User: The target is a phosphohydrolase from Bacteroidota, and the binder is a nanobody.
Target sequence: MDFEGAKQFILDKLRKELKPTLYYHDISHTLDVYGSVKRIASLEKVNGTDLLLLKTAAMFHDSGMLSTYIGHEEASCDIASEYLPQFGYGPEAIELINKMIMATKLPQSATGHLEQIICDGDLDYLGRDDFFMISHRLKLEWNLQNFNTTTLSEWYKLQINFLGNHKFFTKSAIQTREERKQQNLQEIKEICMHGG
Starting nanobody, numbered straight along the chain like the target: QVQLVESGGGLVQPGGSLRLSCVDSRSIAGYLYLNWYRQAPGKERELVAALSFFGSTNYADSVKGRFTISRDNAKNTVYLQMRDLKPEDTAVYYCNLQKGWTPEGDPWGQGTQVTVSS

Computed backbone of the complex, before any changes:
Amino acid sequence: MDFEGAKQFILDKLRKELKPTLYYHDISHTLDVYGSVKRIASLEKVNGTDLLLLKTAAMFHDSGMLSTYIGHEEASCDIASEYLPQFGYGPEAIELINKMIMATKLPQSATGHLEQIICDGDLDYLGRDDFFMISHRLKLEWNLQNFNTTTLSEWYKLQINFLGNHKFFTKSAIQTREERKQQNLQEIKEICMHGG
Amino acid sequence: QVQLVESGGGLVQPGGSLRLSCVDSRSIAGYLYLNWYRQAPGKERELVAALSFFGSTNYADSVKGRFTISRDNAKNTVYLQMRDLKPEDTAVYYCNLQKGWTPEGDPWGQGTQVTVSS
């Protein structure tokens, strides 16, 4: 399994073909999730073949944005199935990668440890200092895609519901991210009180 | 109180198409999931389609490739486009707007009947 070849392939494809109106689901998001997944995997003692599959899933998890906004997780699995064989990935490896990609659909449906790690990596930003910046990119992207367009008040209420219902799966993500996530949630609630 | 109104059901021949609508008296933008369920006589209510606030979709295996869920926030409306309808699709269809990861306390519509017969 040639991870470095697969990684370079998908990065080149994303650079060349992603719509510039994708402000949240851009190359930076893919690389951010890849970095978060590697950090969590290290803390969770994941290595060897499992780490290789997990890194591959992280790199491909939003590749479906090349073809569709709605249902992009299924499209990402189609891209992984189409291109990973040329990098030496067998059917069993691709099936595991696609299970990890599908687990990132909301609500997240992680059933195994690797699925838990990619899910926590995908939403790692909820518990970080850059939460508000990244969330604002999502709001802007929705306007440009004419998807879930909201007023600012509707956006804040949605973020309260999202953060309030979200739970990290892994012990490592809980330990490193949960406190800041709760602080981010409280800050949104305060904005709604003063903005109202 | 929230009021959801489904419409667009009816009698259709096999292979036909229908588009269901669900209109909320208030905003649909604050919900994490927009769902369509169906219930045939003597059967349990089953999830047919879900659309997350983020754009993730989930479809029952029996309808994949035939049904499409969508939204229009400006009209406070959720849609279910049904194509290639089969007799097995005959049911009352309900929309449900879901605030959390579980459906506790979430509003339901009254349902719209879809009947597929020759």
Every structure and binding effect discussed here is a structure model's reasoned guess, not a laboratory measurement.

User: I need a binder at least as good as the parent sequence. Does the F54P, T57I variant clear that bar? Both residues sit in CDR2. Phe54 packs on the target's Tyr24, His25, Leu106 and Leu138, while Thr57 uses its backbone to hydrogen-bond the target's Lys105.

Advisor: No, it falls far short in the predictions, so the parent sequence stays as it is. The model can't place either new side chain with confidence, so there are no new contacts to compare. Proline stiffens the backbone, which may disturb this loop, but the two replacements can't be separated.

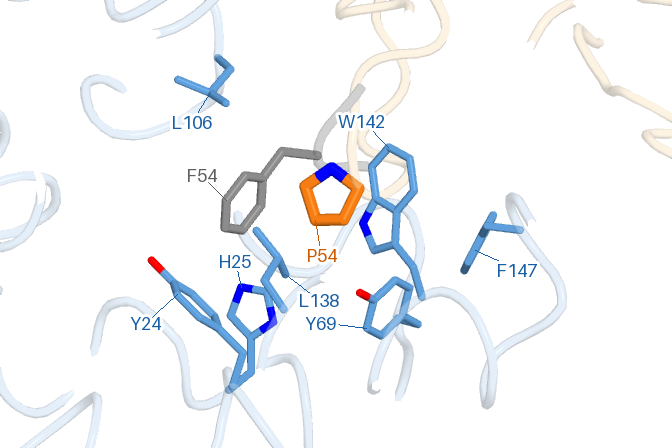
Close-up of F54P, with the old side chain in gray, the new one in orange and target residues, including Tyr24, His25, Leu106 and Leu138, in blue. The close-ups each come from a single predicted structure, whose polar contacts are dashed; the text goes by what most predictions agree on, which may be fewer bonds.

User: Does G55R with S56A weaken binding? Gly55 pairs backbone to backbone with the target's Gly71. Next to it in CDR2, the Ser56 side chain hydrogen-bonds the target's Glu73 and the backbone of its Leu106, and also rests against Lys105.

Advisor: Yes, and by a large margin as predicted. The parent sequence is kept. The variant's pose is too uncertain to show what Arg55 or Ala56 would touch. A likely problem is size: arginine puts a long, charged chain where glycine had none, right beside the target's backbone.

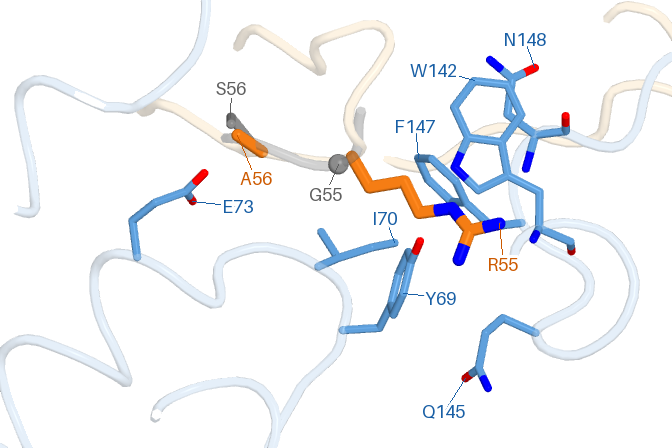
Close-up of G55R and S56A, with the variant laid onto the parent pose near the target's Ile70, Glu73 and Trp142.

User: Should I expect S56K plus T57Y to boost binding? Ser56 has the contacts just described with Glu73, Lys105 and Leu106, and Thr57 still has its backbone hydrogen bond to Lys105.

Advisor: No, expect a decline, a plain one rather than a collapse. The parent sequence is unchanged. Neither Lys56 nor Tyr57 gets a dependable position in the model. Lysine does bring a positive charge close to the target's own Lys105, so repulsion may contribute, though Tyr57 could be equally to blame.

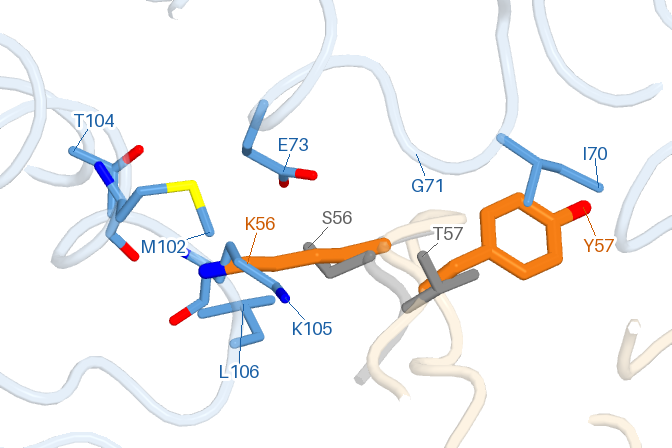
Close-up of S56K and T57Y, with the variant laid onto the parent pose near the target's Gly71, Glu73, Lys105 and Leu106.

User: Choose one label for S56H with G100H: beneficial, detrimental or neutral. Ser56 is the same polar CDR2 residue that contacts Glu73, Lys105 and Leu106. Gly100 is in CDR3 and only grazes the target's Asn165.

Advisor: Detrimental, with a large predicted loss, so neither histidine is carried forward. The modelled complex is not settled enough to read their contacts. Both are much bulkier than the residues they replace, and crowding is a reasonable suspicion, but the pair doesn't reveal which one matters more.

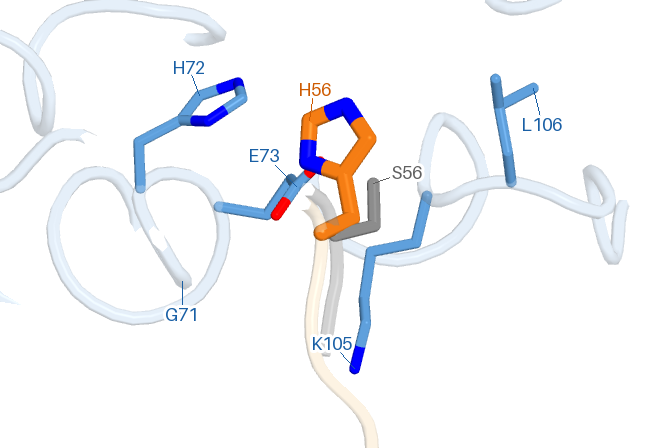
Close-up of S56H, with the variant laid onto the parent pose near the target's His72, Glu73, Lys105 and Leu106.

User: Is G30A together with F54T likely to be harmful to binding? Gly30, in CDR1, hydrogen-bonds the target's Asn161 through its backbone. Phe54 has its broad packing on Tyr24, His25, Leu106 and Leu138.

Advisor: No, likely beneficial: predicted binding is plainly better, and both replacements enter the parent sequence. Ala30 keeps the backbone bond to Asn161 and now packs on the target's Lys157 and Leu158. Thr54 makes only faint contacts, with Ile70, Leu106, Trp142 and Phe147.

Elsewhere, the binder's Lys99 gains packing on Asn161 and a backbone hydrogen bond to Asn165, while Tyr33 loses its hydrogen bond to Leu106's backbone and Gly55 loses its pairing with Gly71. Alanine's small nonpolar surface may help, but the pair was modelled together, so the gain can't be assigned to either.

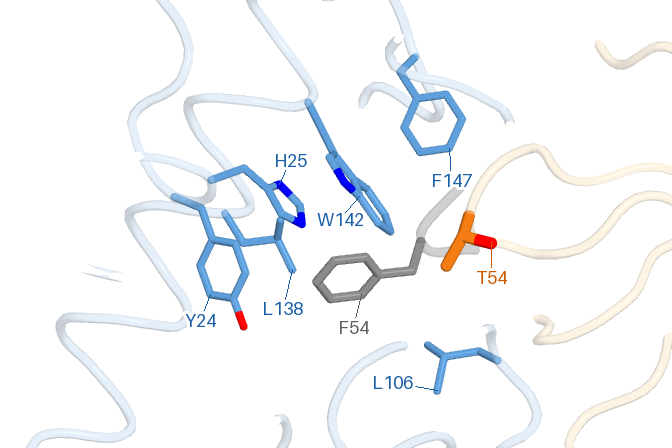
Close-up of F54T near the target's Tyr24, His25, Leu106, Leu138 and Trp142.

User: With Ala30 and Thr54 in place, does the Y33K, W101Q variant at least match the parent sequence? Tyr33, in CDR1, now lightly touches the target's Leu106 and Pro107. Trp101, in CDR3, packs on Pro107, Phe162 and Asn165, and its side chain hydrogen-bonds Asn165's backbone.

Advisor: No, it is predicted to be far worse, and the parent sequence stands. No reliable placement emerges for Lys33 or Gln101. Two aromatic rings are lost from a largely nonpolar patch, and glutamine and charged lysine are probably poor substitutes there.

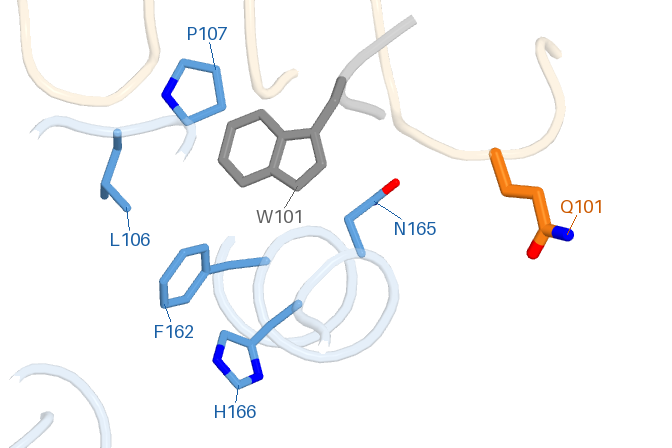
Close-up of W101Q, with the variant laid onto the parent pose near the target's Leu106, Pro107, Phe162 and Asn165.

User: Does Y33K weaken binding when it is paired with G100A instead? Tyr33 has those light contacts with Leu106 and Pro107, and Gly100 still only brushes Asn165.

Advisor: Yes, the computed loss is again large, and neither replacement is kept. The new side chains can't be located confidently. Lys33 has now appeared in two failed pairs, which fits the idea that a positive charge suits this nonpolar spot badly. Ala100 may add to the damage.

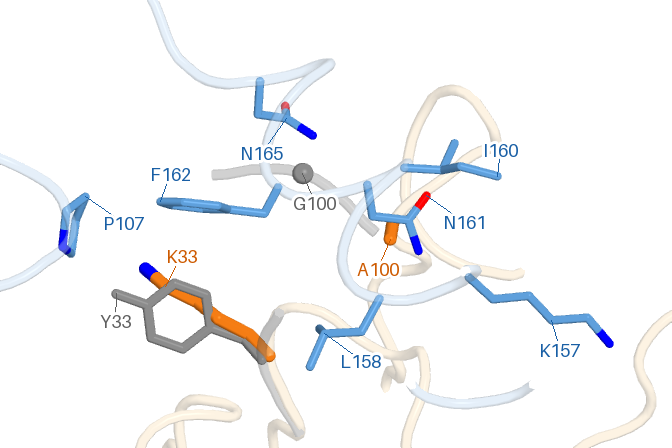
Close-up of G100A and Y33K, with the variant laid onto the parent pose near the target's Pro107, Asn161, Phe162 and Asn165.

User: Should I expect K99F with G100A to boost binding? Lys99, in CDR3, packs on the target's Asn161 and hydrogen-bonds Asn165 through its backbone. Gly100 is its lightly touching neighbor.

Advisor: No, expect a steep decline. The parent sequence keeps Lys99 and Gly100. The model offers no firm view of Phe99 or Ala100 at the interface. Phenylalanine trades a charged chain for a greasy ring beside polar asparagines, a plausible mismatch, but Ala100 may share the blame.

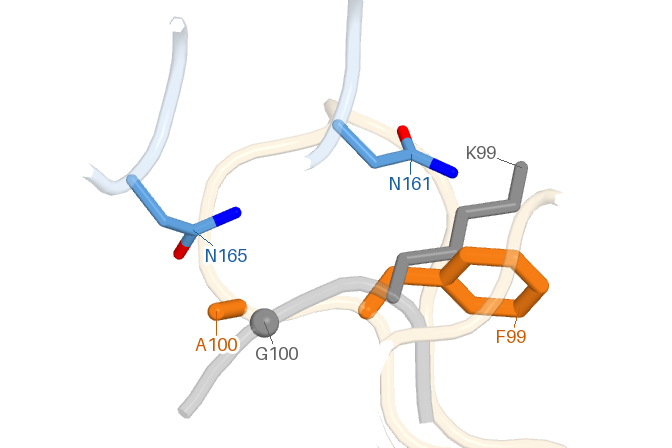
Close-up of K99F and G100A, with the variant laid onto the parent pose near the target's Asn161 and Asn165.

User: Choose one label for A30W with Y33R: beneficial, detrimental or neutral. Ala30 packs on the target's Lys157 and Leu158 and keeps its backbone bond to Asn161. Tyr33 still rests lightly on Leu106 and Pro107.

Advisor: Detrimental, and strongly so in the predictions. Ala30 and Tyr33 remain in the parent sequence. The variant has no well-defined binding pose, so its contacts stay unknown. Tryptophan is probably too large for the space alanine fills, while Arg33 brings another positive charge to position 33. Either could be responsible.

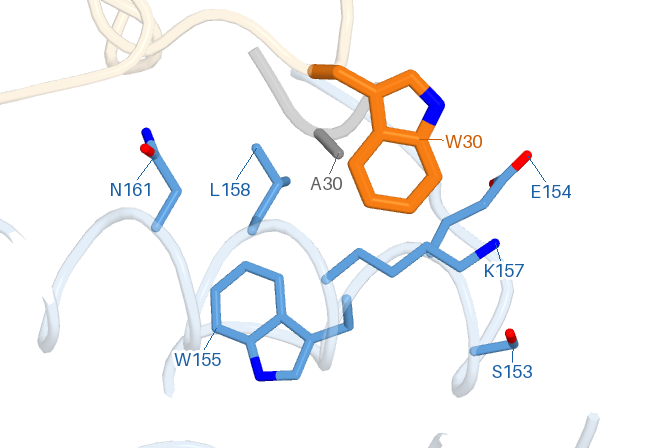
Close-up of A30W near the target's Glu154, Lys157, Leu158 and Asn161.

User: Is Y33H with S56G likely to be harmful to binding? Tyr33 touches Leu106 and Pro107 lightly. In the current parent pose Ser56 has only a slight contact with Lys105.

Advisor: No, likely neutral: predicted binding is about the same, and the parent sequence is left alone. His33 grazes Pro107, and Gly56 grazes Ile70. Trp101 loses its side-chain hydrogen bond to Asn165's backbone. The old residues were making little contact here, which may be why changing them costs so little.

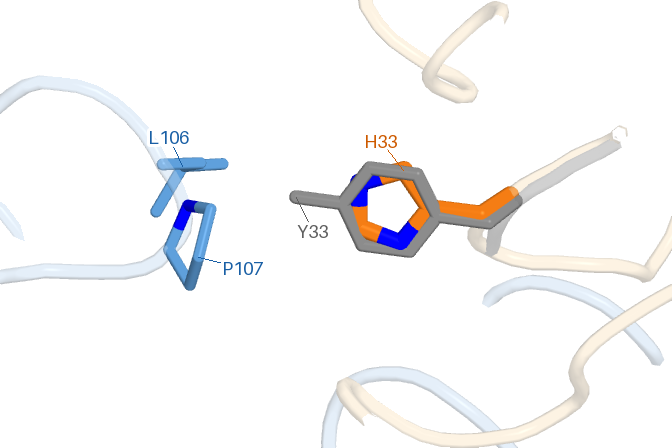
Close-up of Y33H near the target's Leu106 and Pro107.

User: Does the Y33F, T57L variant clear the bar set by the parent sequence? Tyr33 has the same light touch on Leu106 and Pro107, and Thr57 currently has no steady contact with the target.

Advisor: Yes, it surpasses it, with a plain predicted gain, so Phe33 and Leu57 join the parent sequence. Phe33 packs on Leu106 and Pro107. Leu57 packs on the target's Ile70 and Gly71, and its backbone hydrogen-bonds Lys105.

Gly55 regains its pairing with Gly71, Ser56 its bond to Glu73, and Thr54 packs on Leu106. In exchange, Lys99 loses both its contacts and Leu32 loses Asn165. More nonpolar contact is a sensible explanation, shared between the two replacements.

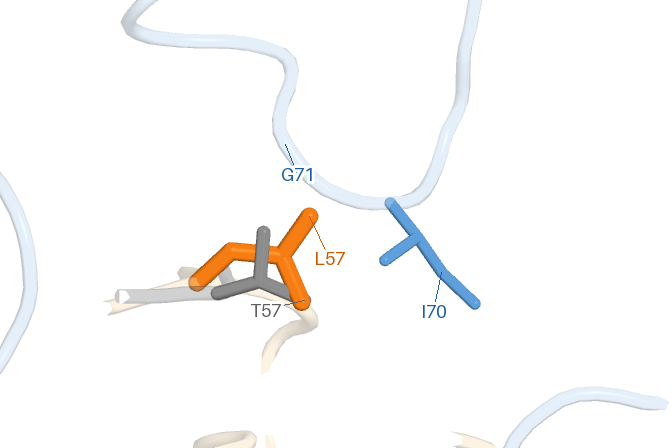
Close-up of T57L, with the old binder laid onto the new pose, near the target's Ile70 and Gly71.

User: Does A29L with T54L weaken binding? Ala29, in CDR1, packs on the target's Glu154, and Thr54 packs on Leu106.

Advisor: Yes, it is predicted to be plainly worse, so Ala29 and Thr54 stay. Leu29 moves off Glu154 and onto the target's Asn148 and Thr150, while Leu54 reaches both Leu106 and Leu138. Ser52 gains contact with Leu106, but the framework residue Arg71 loses packing on Asn148, and Asn73 loses its hydrogen bond to Thr149's backbone. The bulkier Leu29 may be disturbing nearby contacts, though the pair leaves this open.

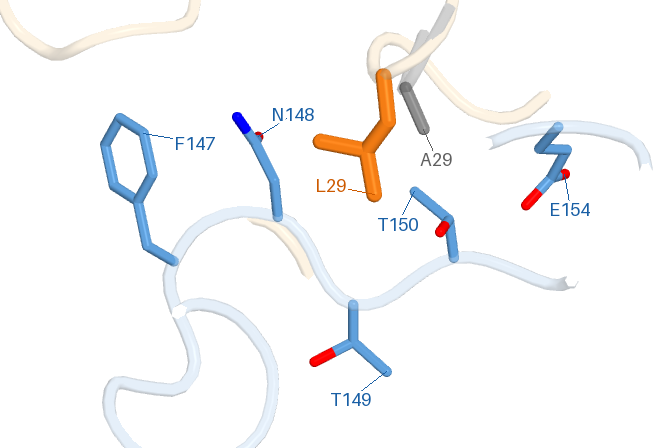
Close-up of A29L near the target's Asn148, Thr149, Thr150 and Glu154.

User: Should I expect A30L plus L32R to boost binding? Ala30 packs on Lys157 and bonds Asn161 through its backbone. Leu32, also in CDR1, packs on the target's Asn161 and Phe162.

Advisor: No, expect a severe decline. Both replacements are dropped from the parent sequence. The modelled pose is too doubtful to give contacts for Leu30 or Arg32. Arginine exchanges a nonpolar chain for a charged one facing Phe162, which probably hurts, and the larger Leu30 could hurt too.

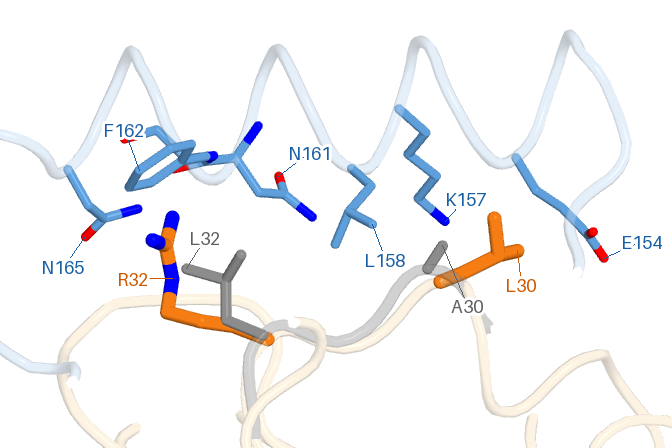
Close-up of L32R and A30L, with the variant laid onto the parent pose near the target's Lys157, Asn161 and Phe162.

User: Choose one label for L32S with N58G: beneficial, detrimental or neutral. Leu32 packs on Asn161 and Phe162, and Asn58, in CDR2, just reaches Lys105.

Advisor: Detrimental, with another large predicted loss, and the parent sequence holds. Ser32 and Gly58 can't be placed reliably. Serine is smaller and more polar than leucine, so it likely fills the space by Phe162 poorly. Asn58 had little contact to lose, though Gly58 can't be cleared.

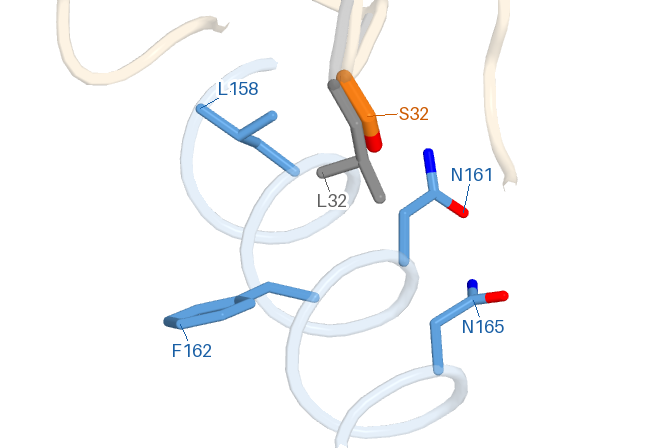
Close-up of L32S, with the variant laid onto the parent pose near the target's Leu158, Asn161, Phe162 and Asn165.

User: Is T54M with S56G likely to be harmful to binding? Thr54 packs on Leu106. Ser56 once again has side-chain hydrogen bonds to Glu73 and to Leu106's backbone, plus packing on Lys105.

Advisor: No, likely beneficial. Predicted binding is plainly better, and Met54 and Gly56 become part of the parent sequence. Met54 packs on both Leu106 and Leu138, and Leu32 regains contact with Asn165. Gly56 barely meets Glu73 and Lys105, so the serine's hydrogen bonds seem dispensable in this pairing. Methionine's longer nonpolar chain may make up for them.

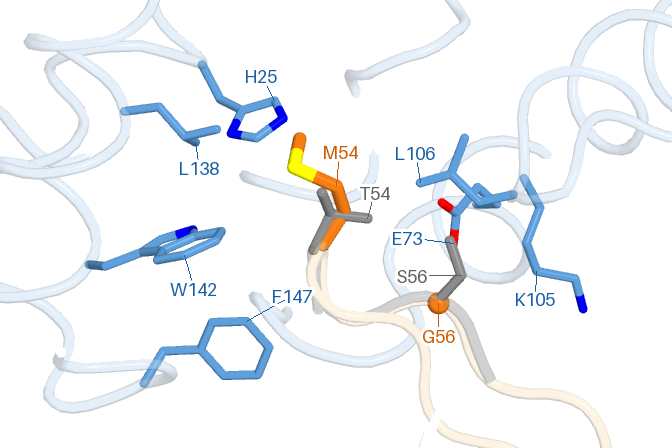
Close-up of T54M and S56G near the target's Glu73, Lys105, Leu106 and Leu138.

User: Does L32R with F33Y clear the bar? Leu32 now packs on Asn161, Phe162 and Asn165, and Phe33 packs on Leu106 and Pro107.

Advisor: No, it falls far short by prediction, and Leu32 and Phe33 are retained. No usable pose shows where Arg32 or Tyr33 would sit. Tyrosine served at position 33 in earlier parent sequences, so suspicion falls mainly on Arg32, whose charge is ill suited to the surface by Phe162.

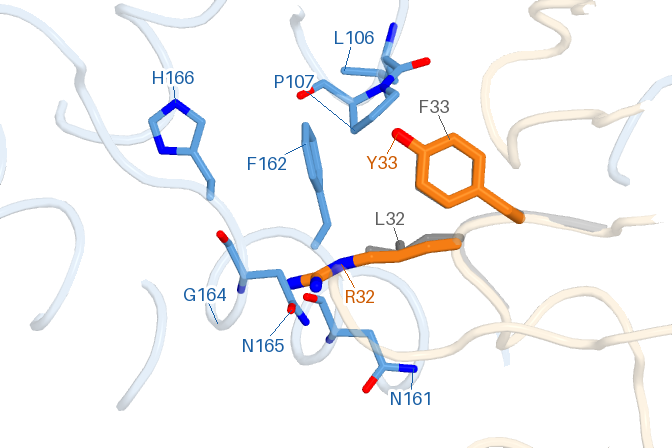
Close-up of L32R and F33Y, with the variant laid onto the parent pose near the target's Leu106, Pro107, Phe162 and Asn165.

User: Which sequence comes out best overall?

Advisor: The parent sequence as it now stands, carrying G30A, Y33F, F54M, S56G and T57L. It is predicted to bind far better than the starting nanobody.
Best design: QVQLVESGGGLVQPGGSLRLSCVDSRSIAAYLFLNWYRQAPGKERELVAALSFMGGLNYADSVKGRFTISRDNAKNTVYLQMRDLKPEDTAVYYCNLQKGWTPEGDPWGQGTQVTVSS

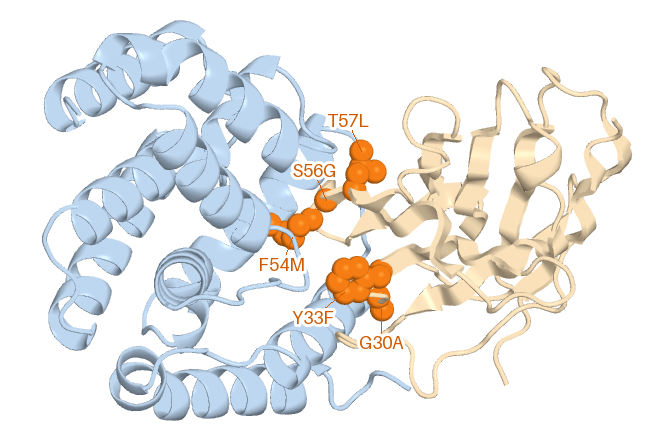
The whole modelled complex, with the target in pale blue, the binder in pale orange and the side chains that differ from the start as orange spheres.

User: So what does this target want from a binder?

Advisor: The predictions favor nonpolar side chains around the target's Leu106, Pro107 and Phe162. Keep Leu32, since arginine and serine both accompany large losses. Keep an aromatic residue at 33: phenylalanine is in the best design, tyrosine and histidine are tolerated in some pairings, and lysine and arginine appear only in failures. Trp101 also looks worth keeping, though its one replacement was tested alongside Lys33.

In CDR2, keep Phe53, which packs on Leu106, Trp142, Leu158 and Phe162 and was never varied. Position 54 favors a flexible nonpolar chain such as methionine. Proline there is a risk, and leucine's poor showing may belong to its partner, Leu29. Leucine suits 57, while isoleucine and tyrosine failed only in company.

Small residues look safest at 29, 30, 55, 56 and 100. Alanine works at 30, where tryptophan and leucine sit in failed pairs, and glycine works at 56. Gly55 also keeps its backbone pairing with Gly71. Above all, avoid adding bulk or positive charge where the binder lies close to the target, remembering that most of these replacements were only ever tested in pairs.